A lysine on one of the target's loops sits in the thick of this binding site, touched by two of the binder's helices, with a hydrophobic helix on one side and more lysines on the other. The target is an SCP2 domain-containing protein from a Planctomycetota bacterium, and the binder is a 90-residue minibinder.

Target sequence: MSEELKEIFDNMKKRYRQGIIEKKTTYYFSLGDDADHKWTVTLSPKTCTVKKGKNENADCVLKTSPNLFKRMVYGKFRPGPIDFVMGKVKSNDPEKLKQLSKAFTLPN

Starting binder: MSYRERILELLKEQLKERSEEYESFKREGELGVLSTNVLMFAEWFGEQSKKDKSLAEEVFRLFDEFFAKNPFPESVKRKAEEYKRRFLSQ

Predicted starting complex, target first:
């Protein structure tokens, strides 16, 4: 799993769509308890920067399982309201997650 | 099983889960994530119980116990109290 996540995050720059994010925004992905499953992505209008590890000052946190995250990345799962209510996907700002998904093309 | 029993069983199970997770979220500096989830959760159960006043009263009593045991920022508690007033003021 850690290797699959690393591949996803290492390839995010390639999939980044410039101009969708209007203001610098930092996203922290907490995809399980394993330290290797924690990633930080900083998005600006022009750039996508990926860094392994936790960020305590992130604008938006996504907390979910690594398998569910993978399904989201590959377009196999889109969280609905009940998924957030029941805690299958947790975030301090679900609307920022919506903007995040628009900012990347699907992987091949 | 009745609708009331199903709602209360689900709520109790879910509140127990959040209580068990509380210290981890606090320790990791992620209490804002849990706060957003708990508020969405309170609103949803308020909606599920709004046509049955005695059910709504029990739902929010359980939330009161949860907030007493697991401290959250005042802004979170104020919002939860707004939901309680909305769904019990009938």
């Amino acid at each position: 799993m850690s290797e699959e996540l690393k591949e996803i995050f290492d390839n995010m720059k390639k999939r980044y769509r410039q101009g969708i994010i209007e203001k610098k925004t930092t996203y922290y992905f907490s995809l399980g308890d394993d330290a290797d499953h924690k990633w930080t992505v900083t998005l600006s209008p022009k750039t996508c920067t990926v860094k392994k590890g936790k960020n305590e000052n992130a604008d938006c946190v996504l907390k979910t399982s690594p398998n569910l995250f993978k399904r989201m990345v590959y377009g196999k799962f889109r969280p609905g309201p009940i998924d957030f209510v029941m805690g299958k996907v947790k975030s301090n700002d679900p609307e920022k997650l919506k903007q995040l998904s628009k900012a990347f093309t699907l992987p091949n | 099983m009745s609708y009331r029993e199903r709602i209360l069983e689900l709520l109790k199970e879910q509140l127990k889960e959040r209580s068990e997770e509380y210290e981890s979220f606090k320790r990791e500096g992620e209490l804002g994530v849990l706060s957003t989830n708990v508020l969405m959760f309170a609103e949803w159960f308020g909606e599920q119980s709004k046509k049955d006043k005695s059910l709504a009263e029990e739902v929010f009593r359980l939330f009161d116990e949860f907030f007493a045991k697991n401290p959250f920022p005042e802004s979170v508690k104020r919002k939860a109290e707004e939901y309680k007033r909305r769904f019990l003021s009938q």

That central lysine is the target's Lys90. In the starting model, the binder's first helix runs past target Met86, Lys90, Lys63 and Lys54, while its second lies against target Val61, Ser91, Asn92 and the helix bearing Ile82, Phe84 and Val85. Every structure here is predicted, and every change in binding is computed, not measured.

Each mutant carries one substitution in the binder and is compared with the reference, the best design up to that point.

## Mutant 1: position 30

The glutamate 30 to serine mutant, modelled with the target, appears to be a much weaker binder. Glu30, on the second helix, forms a salt bridge with target Lys63 and a hydrogen bond with target Tyr28. Short, neutral serine only grazes Lys63, and the binder also loses a salt bridge to Lys54 and two hydrogen bonds to the Val85 backbone. This lysine-rich corner probably needs a negative charge. The starting design remains the reference.

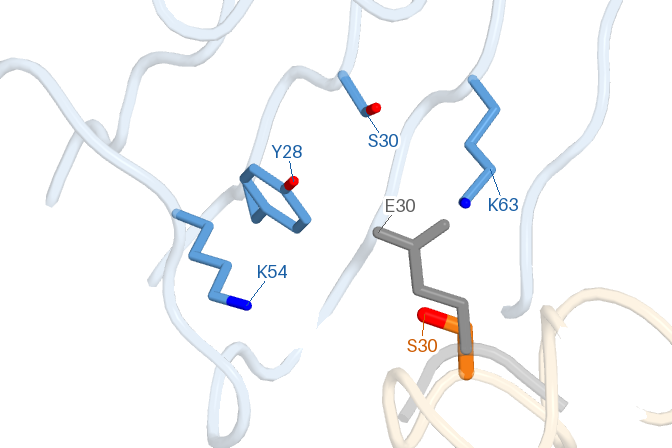
Glutamate 30 to serine near target Tyr28, Lys54 and Lys63, with the old side chain gray, the new one orange and target residues blue. Dashes in these pictures mark polar contacts in a single prediction; only those that persist from model to model count as bonds in the text.

## Mutant 2: position 30

Glutamate 30 to aspartate is predicted to strengthen binding. Aspartate keeps the charge on a shorter arm. It gives up the bond to target Tyr28 but pairs with both Lys54 and Lys63, taking over Lys54 from the binder's Glu28. One carboxylate serving two lysines plausibly explains the gain, although other contacts shift too. This mutant becomes the reference.

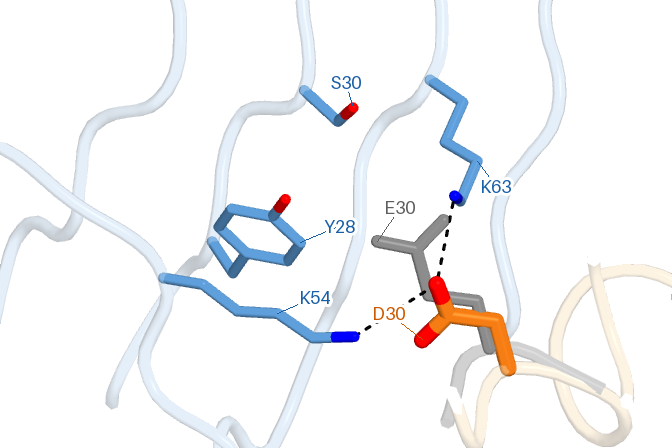
Glutamate 30 to aspartate, with target Tyr28, Lys54 and Lys63.

## Mutant 3: position 14

Next is glutamine 14 to leucine, and the computed result is looser binding. Both side chains rest against target Met86 from the first helix. Leucine looks a natural partner for methionine, but it adds no contact, and the binder's Arg18 loses its hydrogen bonds to the backbone of target Phe84 and Val85. Gln14 stays.

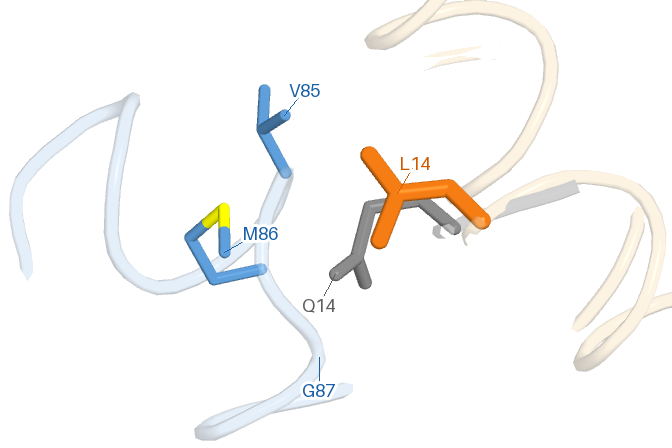
Glutamine 14 to leucine, with target Val85, Met86 and Gly87.

## Mutant 4: position 41

Changing phenylalanine 41 to tyrosine loosens the binder's predicted hold. Tyrosine still lies against target Val85 from the second helix, and its hydroxyl offers a hydrogen bond to that residue's backbone. The binder's Asn37 gains backbone bonds too, but Arg18 loses those to Phe84 and Val85. A larger, more polar ring may suit this hydrophobic spot poorly, so new hydrogen bonds need not mean progress. Phe41 stays.

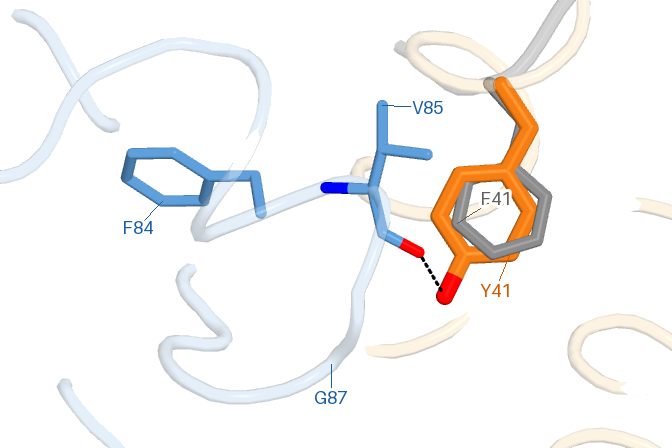
Phenylalanine 41 to tyrosine, with target Phe84, Val85 and Gly87.

## Mutant 5: position 33

Modelled in complex, the valine 33 to tyrosine mutant seems a far weaker binder. Val33, on the second helix, nestles among target Val61, Lys90 and Ser91. With tyrosine, no reliable binding arrangement emerges, so there are no new contacts to read. The ring is probably too big for the space. The reference is unchanged.

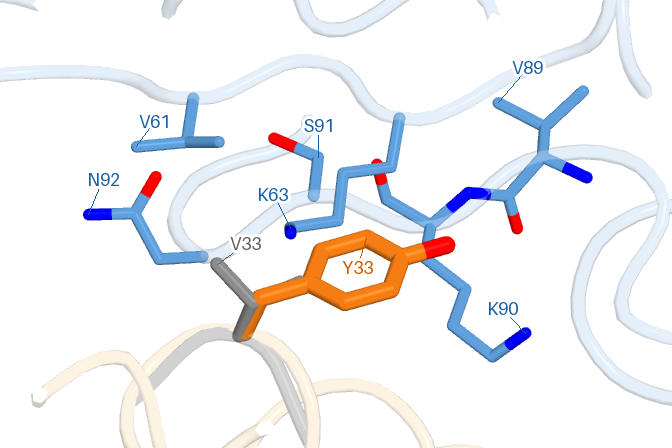
Valine 33 to tyrosine, laid onto the earlier design's pose, with target Val61, Lys90 and Ser91.

## Mutant 6: position 33

Valine 33 to asparagine is predicted to weaken binding severely, and again the complex cannot be placed with confidence. Asparagine is near valine in size, so bulk is an unlikely cause. More probably, a polar amide is costly to bury against target Val61 and the hydrocarbon stem of Lys90. Val33 stays.

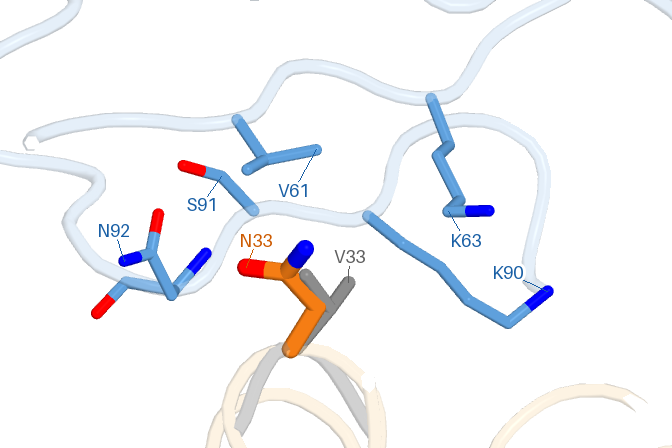
Valine 33 to asparagine, laid onto the earlier design's pose, with target Val61, Lys90 and Ser91.

## Mutant 7: position 10

With leucine 10 to threonine, the model gives a looser binder than the reference. Leu10, on the first helix, leans on target Met86, which the shorter threonine scarcely reaches. The binder's Arg18 also loses its bond to Phe84, and Met40 leaves Pro94. Reduced hydrophobic cover for the methionine may contribute. Leu10 stays.

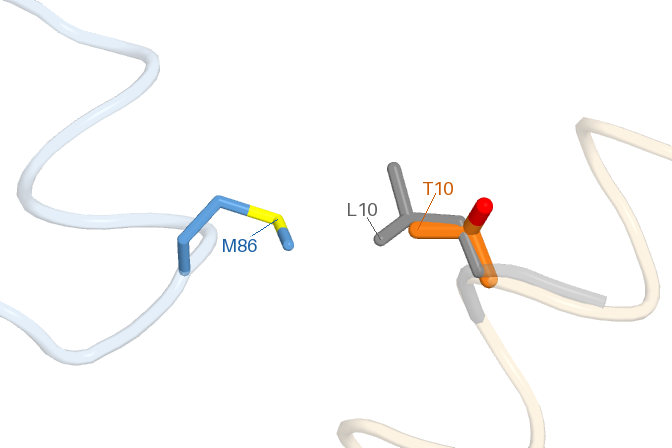
Leucine 10 to threonine, with target Met86.

## Mutant 8: position 28

Changing glutamate 28 to lysine makes the predicted hold much looser. In the reference, this first-helix residue bonds to target Lys54 through its backbone and to Lys63 through a salt bridge. Lysine keeps only the backbone bond, while the binder's Asp30 loses Lys54 and Arg18 loses two backbone partners. Repulsion from the two target lysines is the likely cause. Glu28 stays.

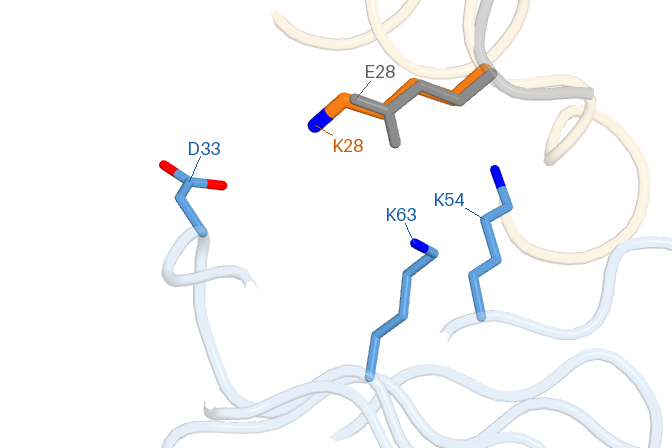
Glutamate 28 to lysine, with target Asp33, Lys54 and Lys63.

## Mutant 9: position 14

The glutamine 14 to arginine mutant comes out of the modelling as a seemingly stronger binder. Arginine lies against target Met86, as glutamine does. The binder's Arg18 loses its bonds to Phe84 and Val85, and Asn37 leaves Lys90. These same losses accompany leucine at position 14, with the opposite outcome, so the contacts explain neither result. This mutant becomes the reference.

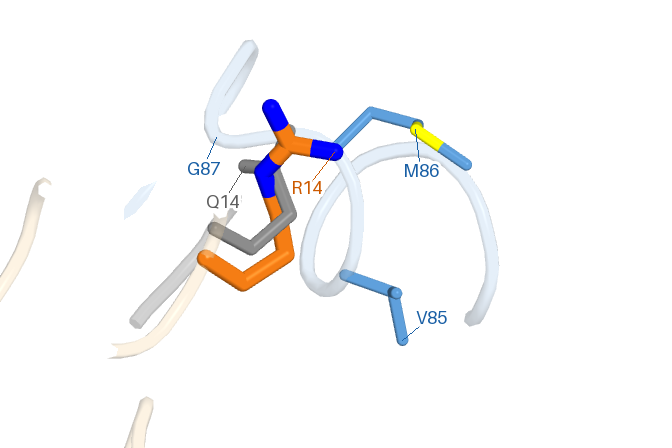
Glutamine 14 to arginine, with target Val85, Met86 and Gly87.

## Mutant 10: position 41

Phenylalanine 41 to isoleucine is predicted to strengthen binding. Isoleucine keeps the contact with target Val85 using less bulk. The binder's Asn37 regains Lys90 and Trp44 reaches Pro81, while Leu10 leaves Met86 and Phe45 leaves Val85. A compact nonpolar side chain may let the second helix seat better, which also fits the result with tyrosine. The new reference carries Asp30, Arg14 and Ile41.

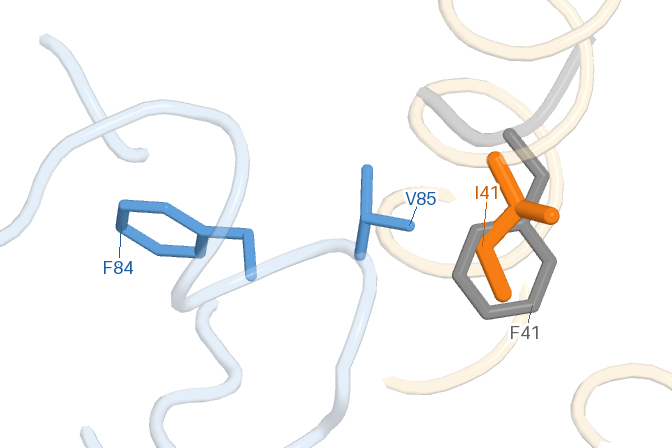
Phenylalanine 41 to isoleucine, with target Phe84 and Val85.

## Mutant 11: position 32

For glycine 32 to asparagine, computed binding is about as tight as in the reference. Both residues merely brush target Asn92 from the second helix, so the added amide finds no real partner. Gly32 stays.

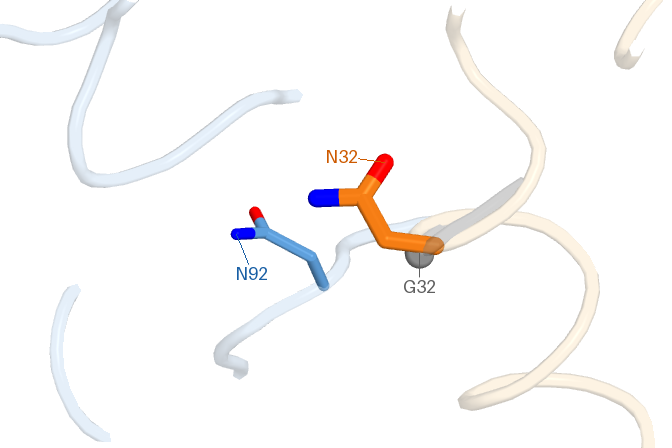
Glycine 32 to asparagine, with target Asn92.

## Mutant 12: position 14

Changing arginine 14 to tyrosine leaves the predicted hold much as it is. The ring keeps target Met86 and also reaches Val85, without evident benefit. Since tyrosine is neutral, positive charge seems inessential here. Arg14 stays.

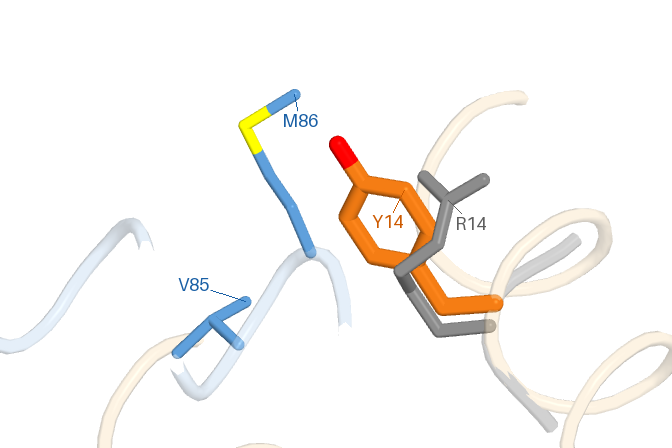
Arginine 14 to tyrosine, with target Val85 and Met86.

## Mutant 13: position 14

The modelled arginine 14 to lysine mutant seems no different as a binder. Lysine offers target Met86 a similar long stem with a charged end. The binder's Leu10 regains Met86 while Trp44 loses Pro81, apparently an even trade. The reference keeps arginine.

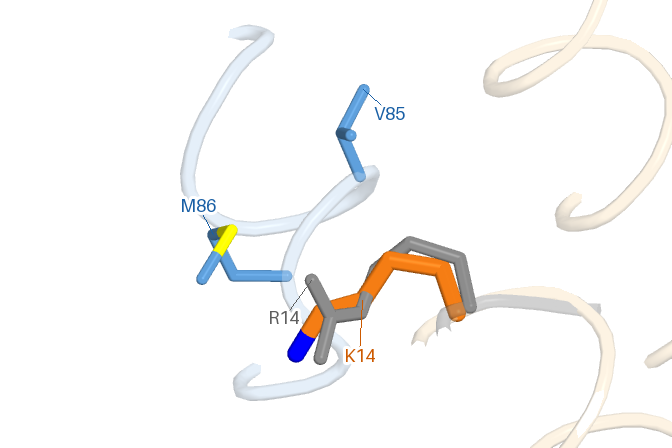
Arginine 14 to lysine, with target Val85 and Met86.

## Mutant 14: position 28

Glutamate 28 to serine is predicted to leave binding essentially unchanged. The salt bridge to target Lys63 goes, but the backbone bond to Lys54 survives, and the binder's Asp30 still pairs with both lysines. The large penalty for lysine at this position therefore probably reflects the added positive charge more than the missing acid. Glu28 stays.

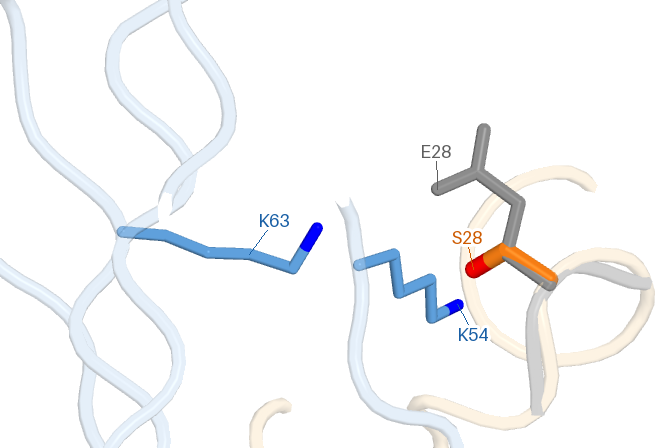
Glutamate 28 to serine, with target Lys54 and Lys63.

## Mutant 15: position 17

Now comes glutamate 17 to serine, which is computed to bind about as well as the reference. Glu17, on the first helix, only skims target Met86, and serine has no lasting contact. The binder's Leu10 and Arg14 gain contacts with Met86, to no net effect. Glu17 stays.

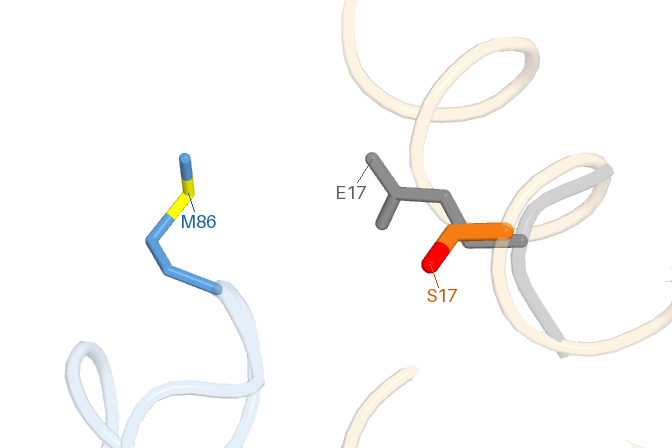
Glutamate 17 to serine, with target Met86.

## Mutant 16: position 25

Changing phenylalanine 25 to methionine neither tightens nor loosens the predicted hold appreciably. Both side chains lie against target Lys63 and Lys90 from the first helix, suggesting that the lysine stems need nonpolar cover but not necessarily a ring. The binder's Arg18 gains a bond to Val85 as Asp30 loses Lys54. Phe25 stays.

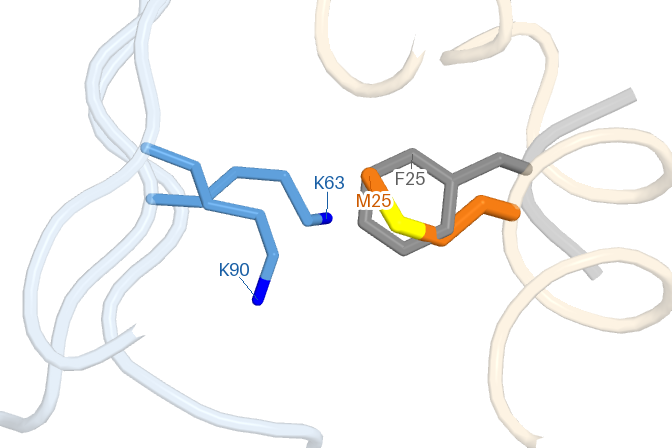
Phenylalanine 25 to methionine, with target Lys63 and Lys90.

## Mutant 17: position 14

In the model, the arginine 14 to methionine mutant appears to be a weaker binder. Methionine touches target Val85 as well as Met86. The binder's Arg18 and Asn37 gain hydrogen bonds to the target backbone, though Arg18 leaves Lys90 and Trp44 leaves Pro81. These contacts give no clear reason. Across the substitutions here, arginine, lysine and tyrosine do best, perhaps because they reach along Met86 and still offer a polar tip to water. Glutamine is shorter, and leucine and methionine lack the tip. Arg14 stays.

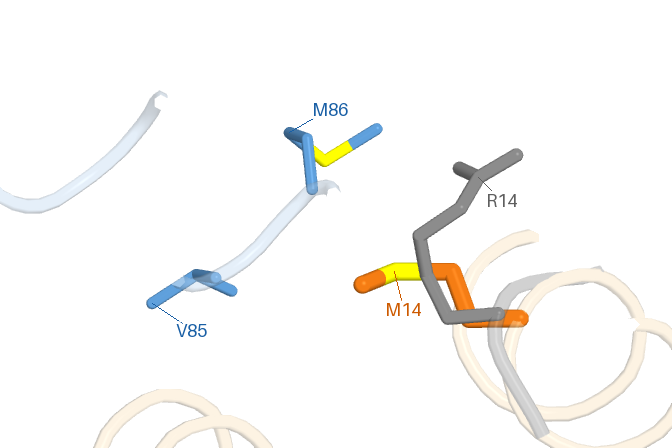
Arginine 14 to methionine, with target Val85 and Met86.

## Mutant 18: position 40

Methionine 40 to valine is predicted to make little difference to binding. Met40, on the second helix, rests on target Phe84 and Pro94, whereas valine just grazes Phe84 and Val85. The binder's Arg14 gains a contact with Val85, which may compensate, or the methionine may simply contribute little. Met40 stays.

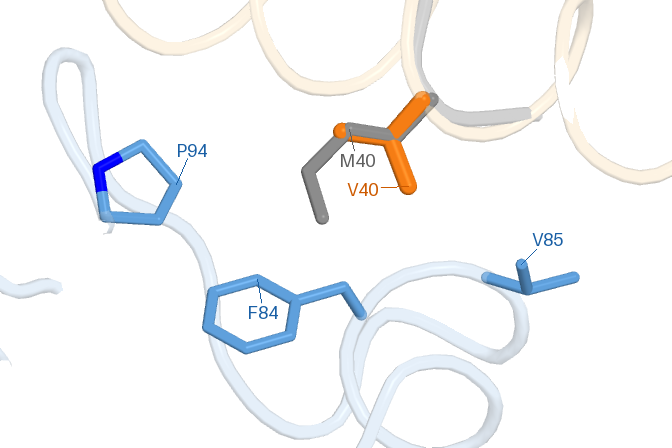
Methionine 40 to valine, with target Phe84, Val85 and Pro94.

## Mutant 19: position 21

With glutamate 21 to aspartate, the computed binding matches the reference closely. Either acid forms a salt bridge from the first helix to target Lys90, whose flexibility probably absorbs the difference in length. The binder's Arg18 regains bonds to Phe84 and Val85, with no evident advantage. Glu21 stays.

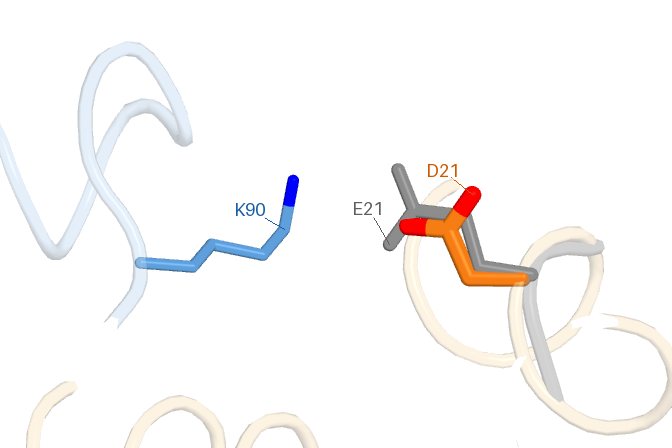
Glutamate 21 to aspartate, with target Lys90.

## What the target wants

The best design overall is mutant 10, combining glutamate 30 to aspartate, glutamine 14 to arginine and phenylalanine 41 to isoleucine. It is predicted to bind far better than the starting design, and its interface is modelled with confidence.

Final binder: MSYRERILELLKERLKERSEEYESFKREGDLGVLSTNVLMIAEWFGEQSKKDKSLAEEVFRLFDEFFAKNPFPESVKRKAEEYKRRFLSQ

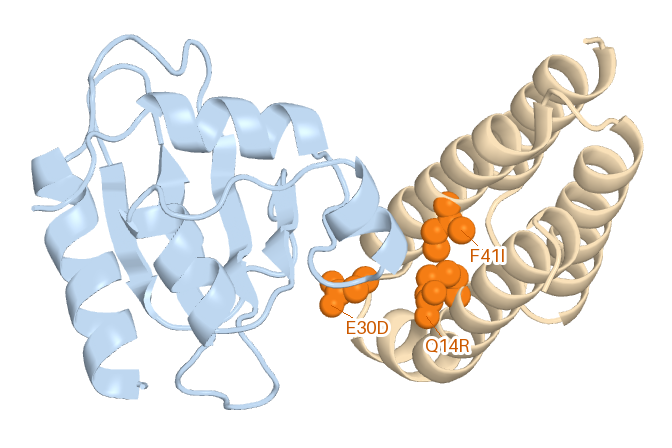
The final complex, with the target pale blue, the binder pale orange and the side chains that differ from the start as orange spheres.

The predictions favor a small hydrophobic residue at binder position 33, against target Val61, Lys90 and Ser91, and an acid at position 30, preferably aspartate, facing Lys54 and Lys63. Around target Lys90, either acid serves at position 21, and phenylalanine or methionine at 25.

Along the target's hydrophobic helix, they favor isoleucine over an aromatic ring at binder position 41, leucine over threonine at 10, and a long side chain with a polar end at 14. The binder's Thr36 and Asn37 bond to the target backbone and Trp44 covers Pro81, Ile82 and Val85, but these three are untested. Positions 17, 32 and 40 tolerate the substitution tried at each.

The predictions argue most strongly against a bulky or polar residue at 33, removing the acid at 30, and placing a positive charge at 28 beside the target's lysines.